The starting design is a 117-residue nanobody modelled against a bromodomain-containing protein from Favolaschia claudopus.

Target sequence: MDMGQWLFCSATILKLKKQNFAYPFLRPVDYVMLCLPQYPSIVRNPMDLSTIERKLESSNPEHLDSNPDHPRYLNVDEYIADVRLMVNNCLLFNGPENPVSGMAKRLEEAFDEEIKNIPAPGEVWRWSNCCSGSCSLTL

Starting binder sequence: QVQLAESGGGLVQPGGSLRLSCSASGGRFEIFYMGWYRQAPGKQRELVASIFLKGKPETNYADSVKGRFTISRDNVEKRVYLEMNNLKPEDTAVYYCNALVGIVSYWGQGTQVTVSS

Predicted starting complex, target first:
């Protein structure tokens, strides 16, 4: 994942977290507190926005996390797969008629719209996106 | 363990107004993502309005109710309200209060709203 792609993916996650439909996905599912003892047997690979954000932090091309025990993204496809996993986990556990699954679909639609503009490898992310107030870059 | 009870439904003429109330018990009300849903006969339950408190109340409305309906909450009394103005026949449905805690939804029993001349 190069710097332009990393900046784009990080900004996308920050945009998603601000949306009302992101609420169920902001943190890992606490199945003990929520009294969902079957959750870990149904959802074998949990994922949430905070975990994606932490993996992105470890993936900064200028400050790669040197700890081999800290997962990171090698490329954009791994990042996209985690967003898909998060959405699919919700659909799997809750079923398509649950309002939470409706929120997951809304989140995926917003994500799909954002990633239409994802930079190709080596492409510079445009400064106009930064200057228009949609940018939260740490250059 | 979260329990919700709706009230304020009834029969009203087109152009009329109603105020729905939802009382909540159990859990920490101030952290709940609260909403109103409705279900007309033969249709799926749809979101009407939602409210979440992150310092300031953040609200969301279905396009069909924007400018006519207002959601609000009282964290002291543990209540959520739906002020419904300029009611139309297509607003006829059972209205449900919802509390979302993480991925878990809690529902009230529903209150009937009928808009008929």
């Amino acid at each position: 994942m190069d710097m332009g792609q990393w900046l784009f993916c990080s900004a996308t996650i920050l945009k998603l977290k601000k949306q009302n439909f992101a609420y169920p996905f902001l943190r890992p599912v606490d199945y003990v507190m929520l009294c969902l003892p079957q959750y870990p047997s149904i959802v074998r690979n949990p994922m949430d926005l905070s975990t994606i954000e932490r993996k992105l932090e470890s993936s900064n091309p200028e400050h790669l996390d040197s700890n081999p025990d800290h997962p990171r993204y090698l490329n954009v496809d791994e990042y996209i797969a985690d967003v898909r996993l998060m959405v699919n986990n919700c659909l799997l556990f809750n079923g398509p008629e649950n309002p939470v699954s409706g929120m997951a679909k809304r989140l995926e639609e917003a994500f799909d719209e954002e990633i239409k503009n994802i930079p190709a490898p080596g492409e510079v992310w445009r400064w106009s996106n930064c200057c228009s107030g949609s940018c939260s870059l740490t250059l | 363990q979260v329990q919700l009870a709706e009230s304020g439904g009834g029969l009203v003429q087109p152009g009329g107004s109603l105020r729905l109330s939802c009382s909540a018990s159990g859990g920490r009300f101030e952290i709940f993502y609260m909403g109103w849903y409705r279900q007309a006969p033969g249709k799926q339950r749809e979101l009407v309005a939602s409210i979440f408190l992150k310092g300031k109340p953040e609200t969301n409305y279905a396009d069909s109710v924007k400018g006519r309906f207002t959601i609000s909450r009282d964290n002291v009394e543990k209540r959520v309200y739906l002020e419904m103005n300029n009611l139309k026949p297509e607003d006829t449905a059972v209205y449900y209060c919802n509390a979302l805690v993480g991925i878990v939804s809690y529902w009230g029993q529903g209150t009937q709203v009928t808009v008929s001349s």

However plausible they seem, all structures and binding effects here are computed, not measured. Residues are numbered sequentially along each chain, not by an antibody scheme.

The binder's CDR3 lies across a largely hydrophobic surface. Its Leu100 meets target Tyr23, Val100 and Met103, its Ile103 meets target Val29, Leu36, Tyr39, Phe93 and Val100, and its Val104 meets target Leu34 and Leu36. CDR1 and CDR2 gather around target Tyr23, while the framework reaches target Glu97 and Pro99. Each trial mutates the best design so far, called the template.

In trial 1, binder Leu100 has those three packing partners and a backbone hydrogen bond to target Tyr23. Does L100A sacrifice binding strength?

Result: Yes, predicted strength falls sharply, and leucine stays. The variant has no reliable pose to inspect, but alanine is probably too short to cover this hydrophobic patch.

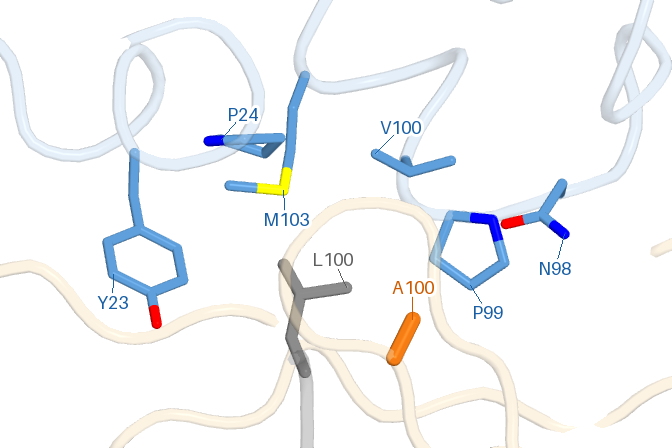
L100A is shown with target Tyr23, Pro99, Val100 and Met103, with the old side chain gray, the new one orange and the target's residues blue. Only one of the repeated predictions is pictured each time, with dashes for its possible hydrogen bonds; a bond that most other predictions lack is treated as absent in the text.

Trial 2 concerns binder Gly102 in CDR3, whose backbone hydrogen-bonds to target Tyr23. Is it correct to say that the G102Q variant outperforms the template?

Result: Correct; it is predicted to bind better and becomes the template. Glutamine hydrogen-bonds to the backbone of target Arg27, Pro28 and Asp30 and rests against target Val29 and Leu34. Its amide probably helps by reaching loop atoms that glycine cannot.

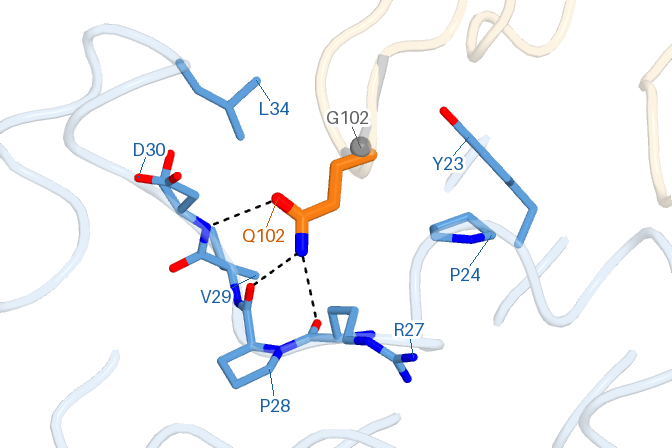
G102Q is shown with target Arg27, Pro28, Val29, Asp30 and Leu34.

Trial 3 moves to CDR2, where binder Phe52 leans on target Tyr23 and binder Glu58 grazes target Asn20. Do F52M and E58A together disrupt association with the target?

Result: No, modelled association is about the same, and neither is kept. Methionine touches target Asn20 and Tyr23, while alanine makes no lasting contact. One large hydrophobic residue may stand in for another, though the paired mutations could mask each other.

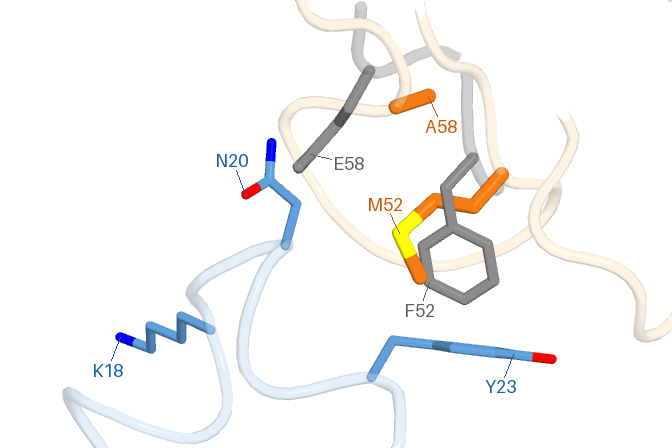
F52M and E58A are shown with target Lys18, Asn20 and Tyr23.

In trial 4, binder Phe32 in CDR1 only brushes target Tyr23. Does F32Y sacrifice binding strength?

Result: No, predicted strength is preserved, and the template stands. The new ring packs against target Tyr23, and binder Gln102 gains a hydrogen bond to the backbone of target Pro24, yet these additions bring no clear benefit.

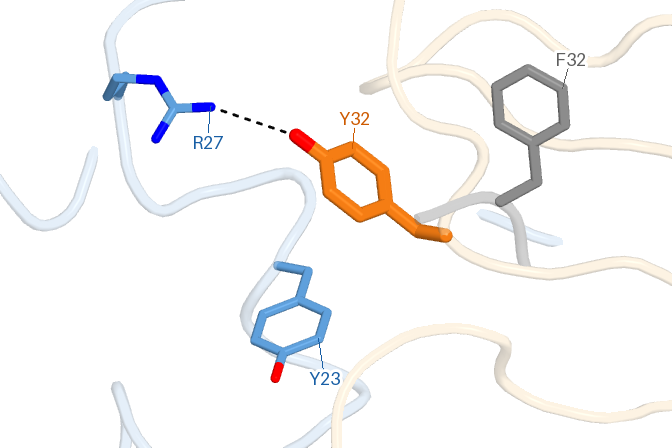
F32Y is shown with target Tyr23 and Arg27, the old binder laid onto the new pose.

Trial 5 takes binder Lys54 in CDR2, which hydrogen-bonds to the backbone of target Lys17 and Lys18 and lies against the latter. Does the K54V variant outperform the template?

Result: Yes, predicted binding improves, and K54V is carried forward. Valine sits against target Tyr23, binder Glu30 gains a hydrogen bond to that tyrosine, and binder Phe52 reaches target Phe21. The gain may owe more to this resettling of the loops than to valine itself.

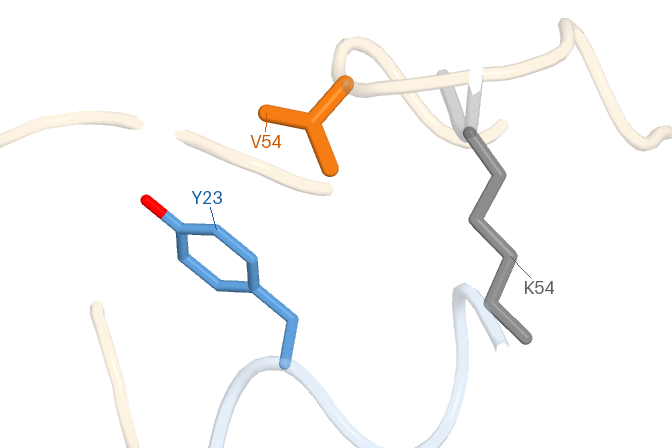
K54V is shown with target Tyr23, the old binder laid onto the new pose.

By trial 6, binder Phe52 lies against target Asn20, Phe21 and Met103. Does F52K disrupt association?

Result: Yes, modelled association weakens, so phenylalanine stays. Lysine and binder Glu58 both hydrogen-bond to target Asn20, but binder Glu30 loses its bond to target Tyr23, and binder Phe32 leaves target Pro24 and Met103. A charged group seems a poor substitute for a ring on this mostly nonpolar patch.

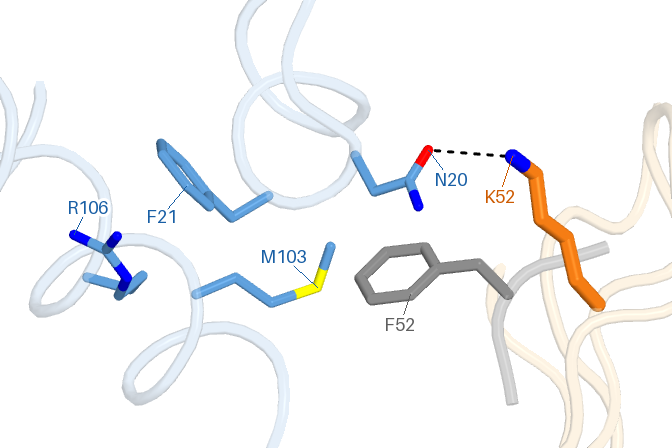
F52K is shown with target Asn20, Phe21, Met103 and Arg106.

Trial 7 starts from the same binder Phe52 and its three partners. Does F52S sacrifice binding strength?

Result: Yes, predicted strength drops, and the mutation is discarded. Serine finds no stable partner, and the binder shifts. Its Ile31, Tyr33 and Leu53 engage target Tyr23 in place of its Glu30 and Phe32. Hydrophobic bulk at position 52 probably helps hold the pose.

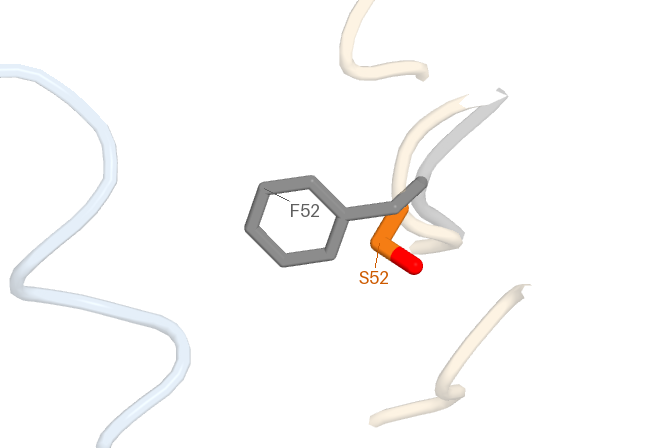
F52S is shown with the old binder laid onto the new pose and no target residue near enough to draw.

Trial 8 returns to binder Val54, which rests on target Tyr23. Is it correct to say that the V54F variant outperforms the template?

Result: Incorrect; it is predicted to underperform, and valine stays. Phenylalanine still touches target Tyr23, and binder Glu58 gains a hydrogen bond to target Asn20. The contacts do not explain the loss, though a rigid ring may fit awkwardly here.

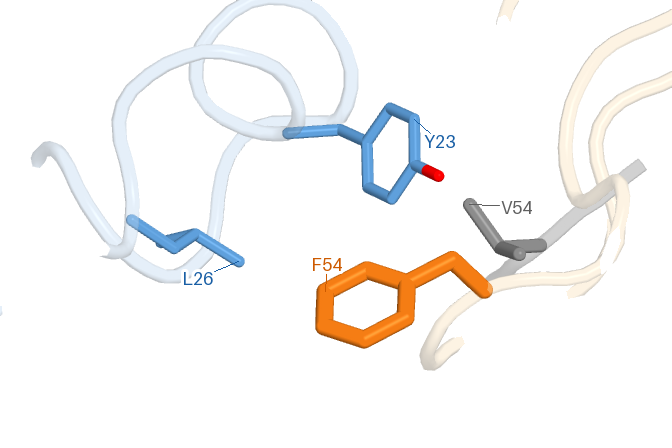
V54F is shown with target Tyr23 and Leu26.

Trial 9 changes binder Phe52, on target Asn20, Phe21 and Met103, and binder Ile103, among target Val29, Leu36, Tyr39, Phe93 and Val100. Do F52Y and I103T disrupt association?

Result: Yes, modelled association is severely disrupted, and neither is kept. The binder moves, with tyrosine now on target Tyr23 and threonine on target Pro24 and Phe25. A smaller, polar residue plausibly suits isoleucine's hydrophobic pocket poorly, but either mutation could be responsible.

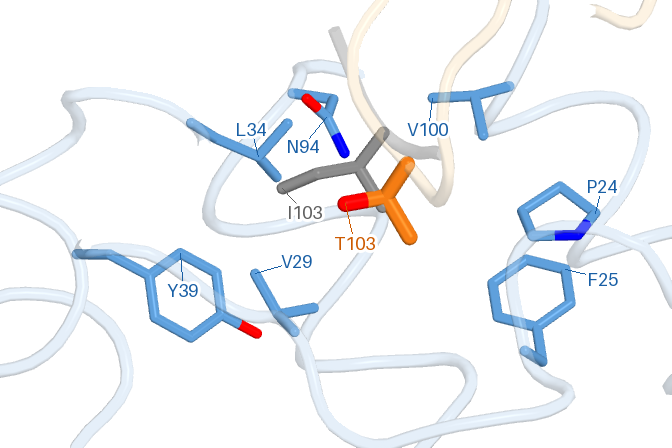
I103T is shown with target Pro24, Phe25, Val29, Tyr39 and Val100.

In trial 10, binder Phe29 in CDR1 contacts target Met33, and binder Ser105 in CDR3 hydrogen-bonds to target Asn98. Do F29G and S105A sacrifice binding strength?

Result: No, predicted strength improves, and both join the template. Glycine only skims target Met33, as alanine does target Asn98 and Pro99. However, binder Arg28 now covers target Met33, binder Glu58 hydrogen-bonds to target Asn20, and binder Ile103 reaches target Leu34. Smaller residues may let their neighbors settle, though neither mutation can be credited alone.

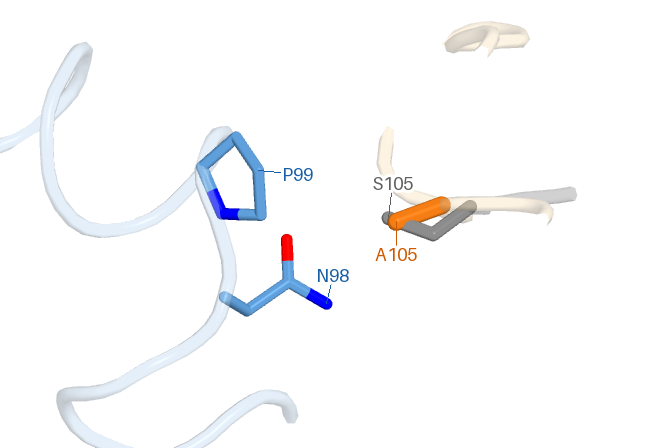
S105A is shown with target Asn98 and Pro99.

Trial 11 revisits binder Val54, still against target Tyr23. Does the reversion V54K outperform the template?

Result: No, predicted performance is on par, and valine remains. Lysine now also lies on target Tyr23. Binder Gln102 gains a bond to the backbone of target Pro24, while binder Ile103 loses target Leu34. Valine's earlier advantage apparently depends on the surrounding design.

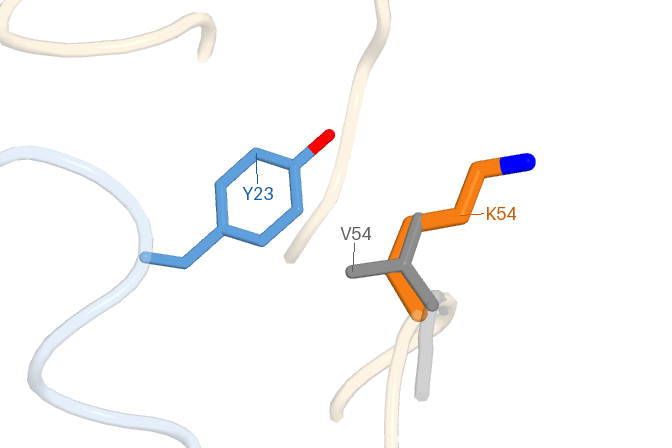
V54K is shown with target Tyr23.

In trial 12, binder Tyr33 in CDR1 touches target Met103. Does Y33L disrupt association?

Result: No, modelled association is essentially unaffected, and the template stands. Leucine makes no persistent contact, binder Leu100 loses target Met103, and binder Ile103 loses target Leu34. These particular contacts appear dispensable.

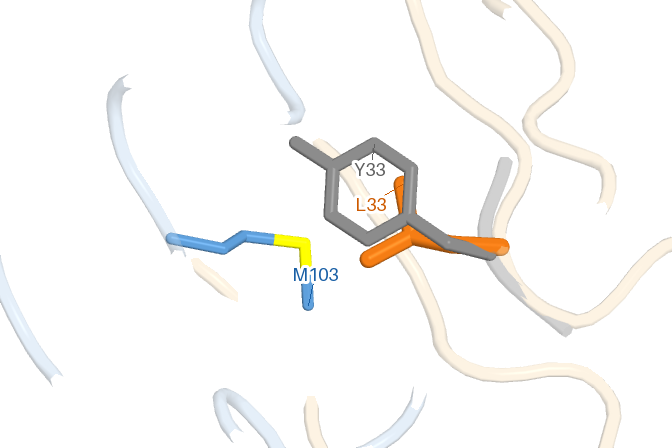
Y33L is shown with target Met103.

Trial 13 involves binder Glu30 in CDR1, hydrogen-bonded to target Tyr23, and binder Val104, against target Leu34 and Leu36. Do E30V and V104I sacrifice binding strength?

Result: No, predicted strength is preserved, but neither is adopted. The new valine hardly reaches target Tyr23, while isoleucine keeps both leucine contacts. Unless the effects cancel, the hydrogen bond seems to matter little and the leucine patch accepts an extra carbon.

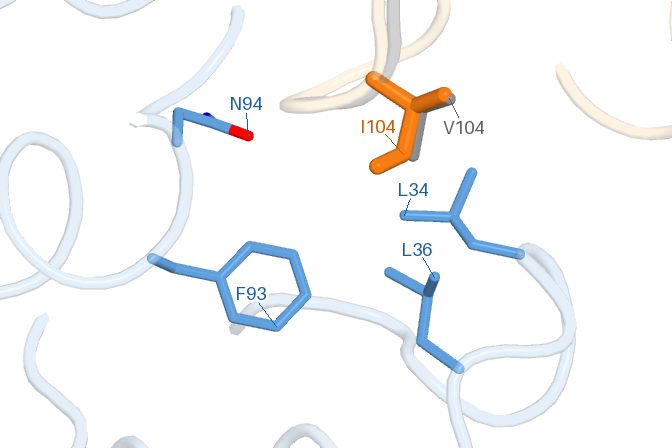
V104I is shown with target Leu34, Leu36, Phe93 and Asn94.

By trial 14, binder Phe32 nestles against target Tyr23, Pro24 and Met103. Is it correct to say that F32Y outperforms the template in this setting?

Result: Incorrect; predicted binding is on par, and phenylalanine stays. Tyrosine keeps the same partners, although binder Gln102 loses its packing against target Pro24. The shared ring probably does the work, with the hydroxyl adding little.

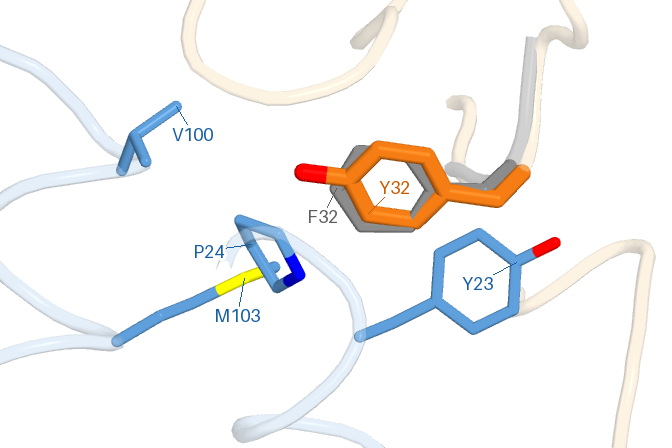
F32Y is shown with target Tyr23, Pro24, Val100 and Met103.

Trial 15 changes only binder Glu30, the hydrogen-bond partner of target Tyr23. Does E30Y disrupt association?

Result: No, computed association is much the same, and the template is retained. Tyrosine packs against target Tyr23, and binder Gln102 bonds to the backbone of target Pro24. Binder Ile103 gains target Leu36 and Tyr39 but loses target Leu34 and a backbone bond to target Asn94. These exchanges may roughly balance.

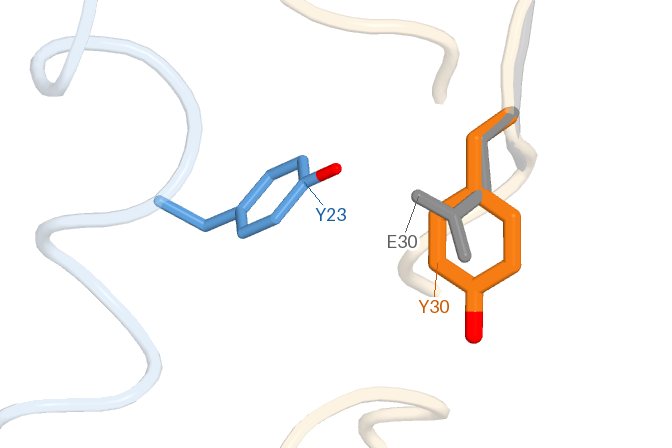
E30Y is shown with target Tyr23.

Trial 16 returns to binder Tyr33 on target Met103. Does Y33F sacrifice binding strength?

Result: No, predicted strength holds, and the template is unchanged. Phenylalanine keeps the contact with target Met103, suggesting that the hydroxyl is unnecessary.

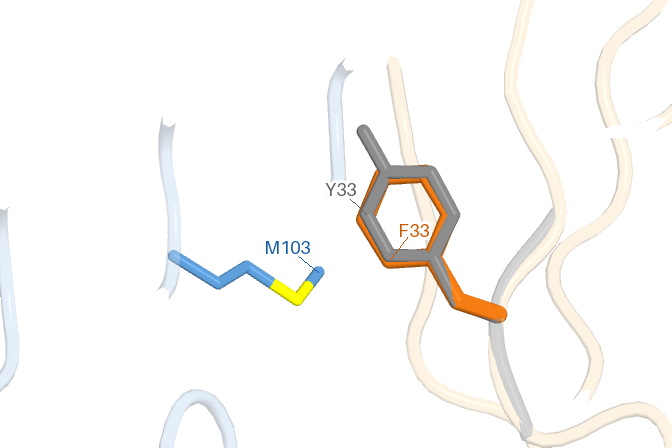
Y33F is shown with target Met103.

The best design overall comes from trial 10 and carries F29G, K54V, G102Q and S105A. It is predicted to bind far better than the start, with a confidently modelled interface.

Final binder sequence: QVQLAESGGGLVQPGGSLRLSCSASGGRGEIFYMGWYRQAPGKQRELVASIFLVGKPETNYADSVKGRFTISRDNVEKRVYLEMNNLKPEDTAVYYCNALVQIVAYWGQGTQVTVSS

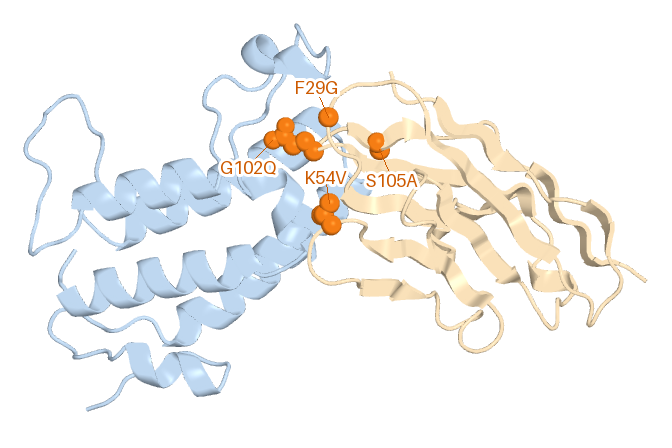
The whole final complex is shown with the target pale blue, the binder pale orange and the side chains that differ from the start as orange spheres.

Against this target, the predictions favor a hydrophobic CDR3 with one well-placed polar side chain. Binder Leu100 covers target Pro99, Val100 and Met103, while binder Gln102 bonds to the backbone of the target's Arg27 to Asp30 loop. Aliphatic residues at binder positions 103 and 104 meet the surface formed by target Val29, Leu34, Leu36 and Phe93, although neither position is tested alone.

Elsewhere in the binder, the predictions favor a large hydrophobic residue at 52, facing target Phe21 and Met103, and the pairing of small residues at 29 and 105. Position 32 accepts phenylalanine or tyrosine, position 54 accepts valine or, in the final setting, lysine, and positions 30 and 33 are permissive. They disfavor alanine at 100, lysine or serine at 52, phenylalanine at 54, and the combination of F52Y with I103T.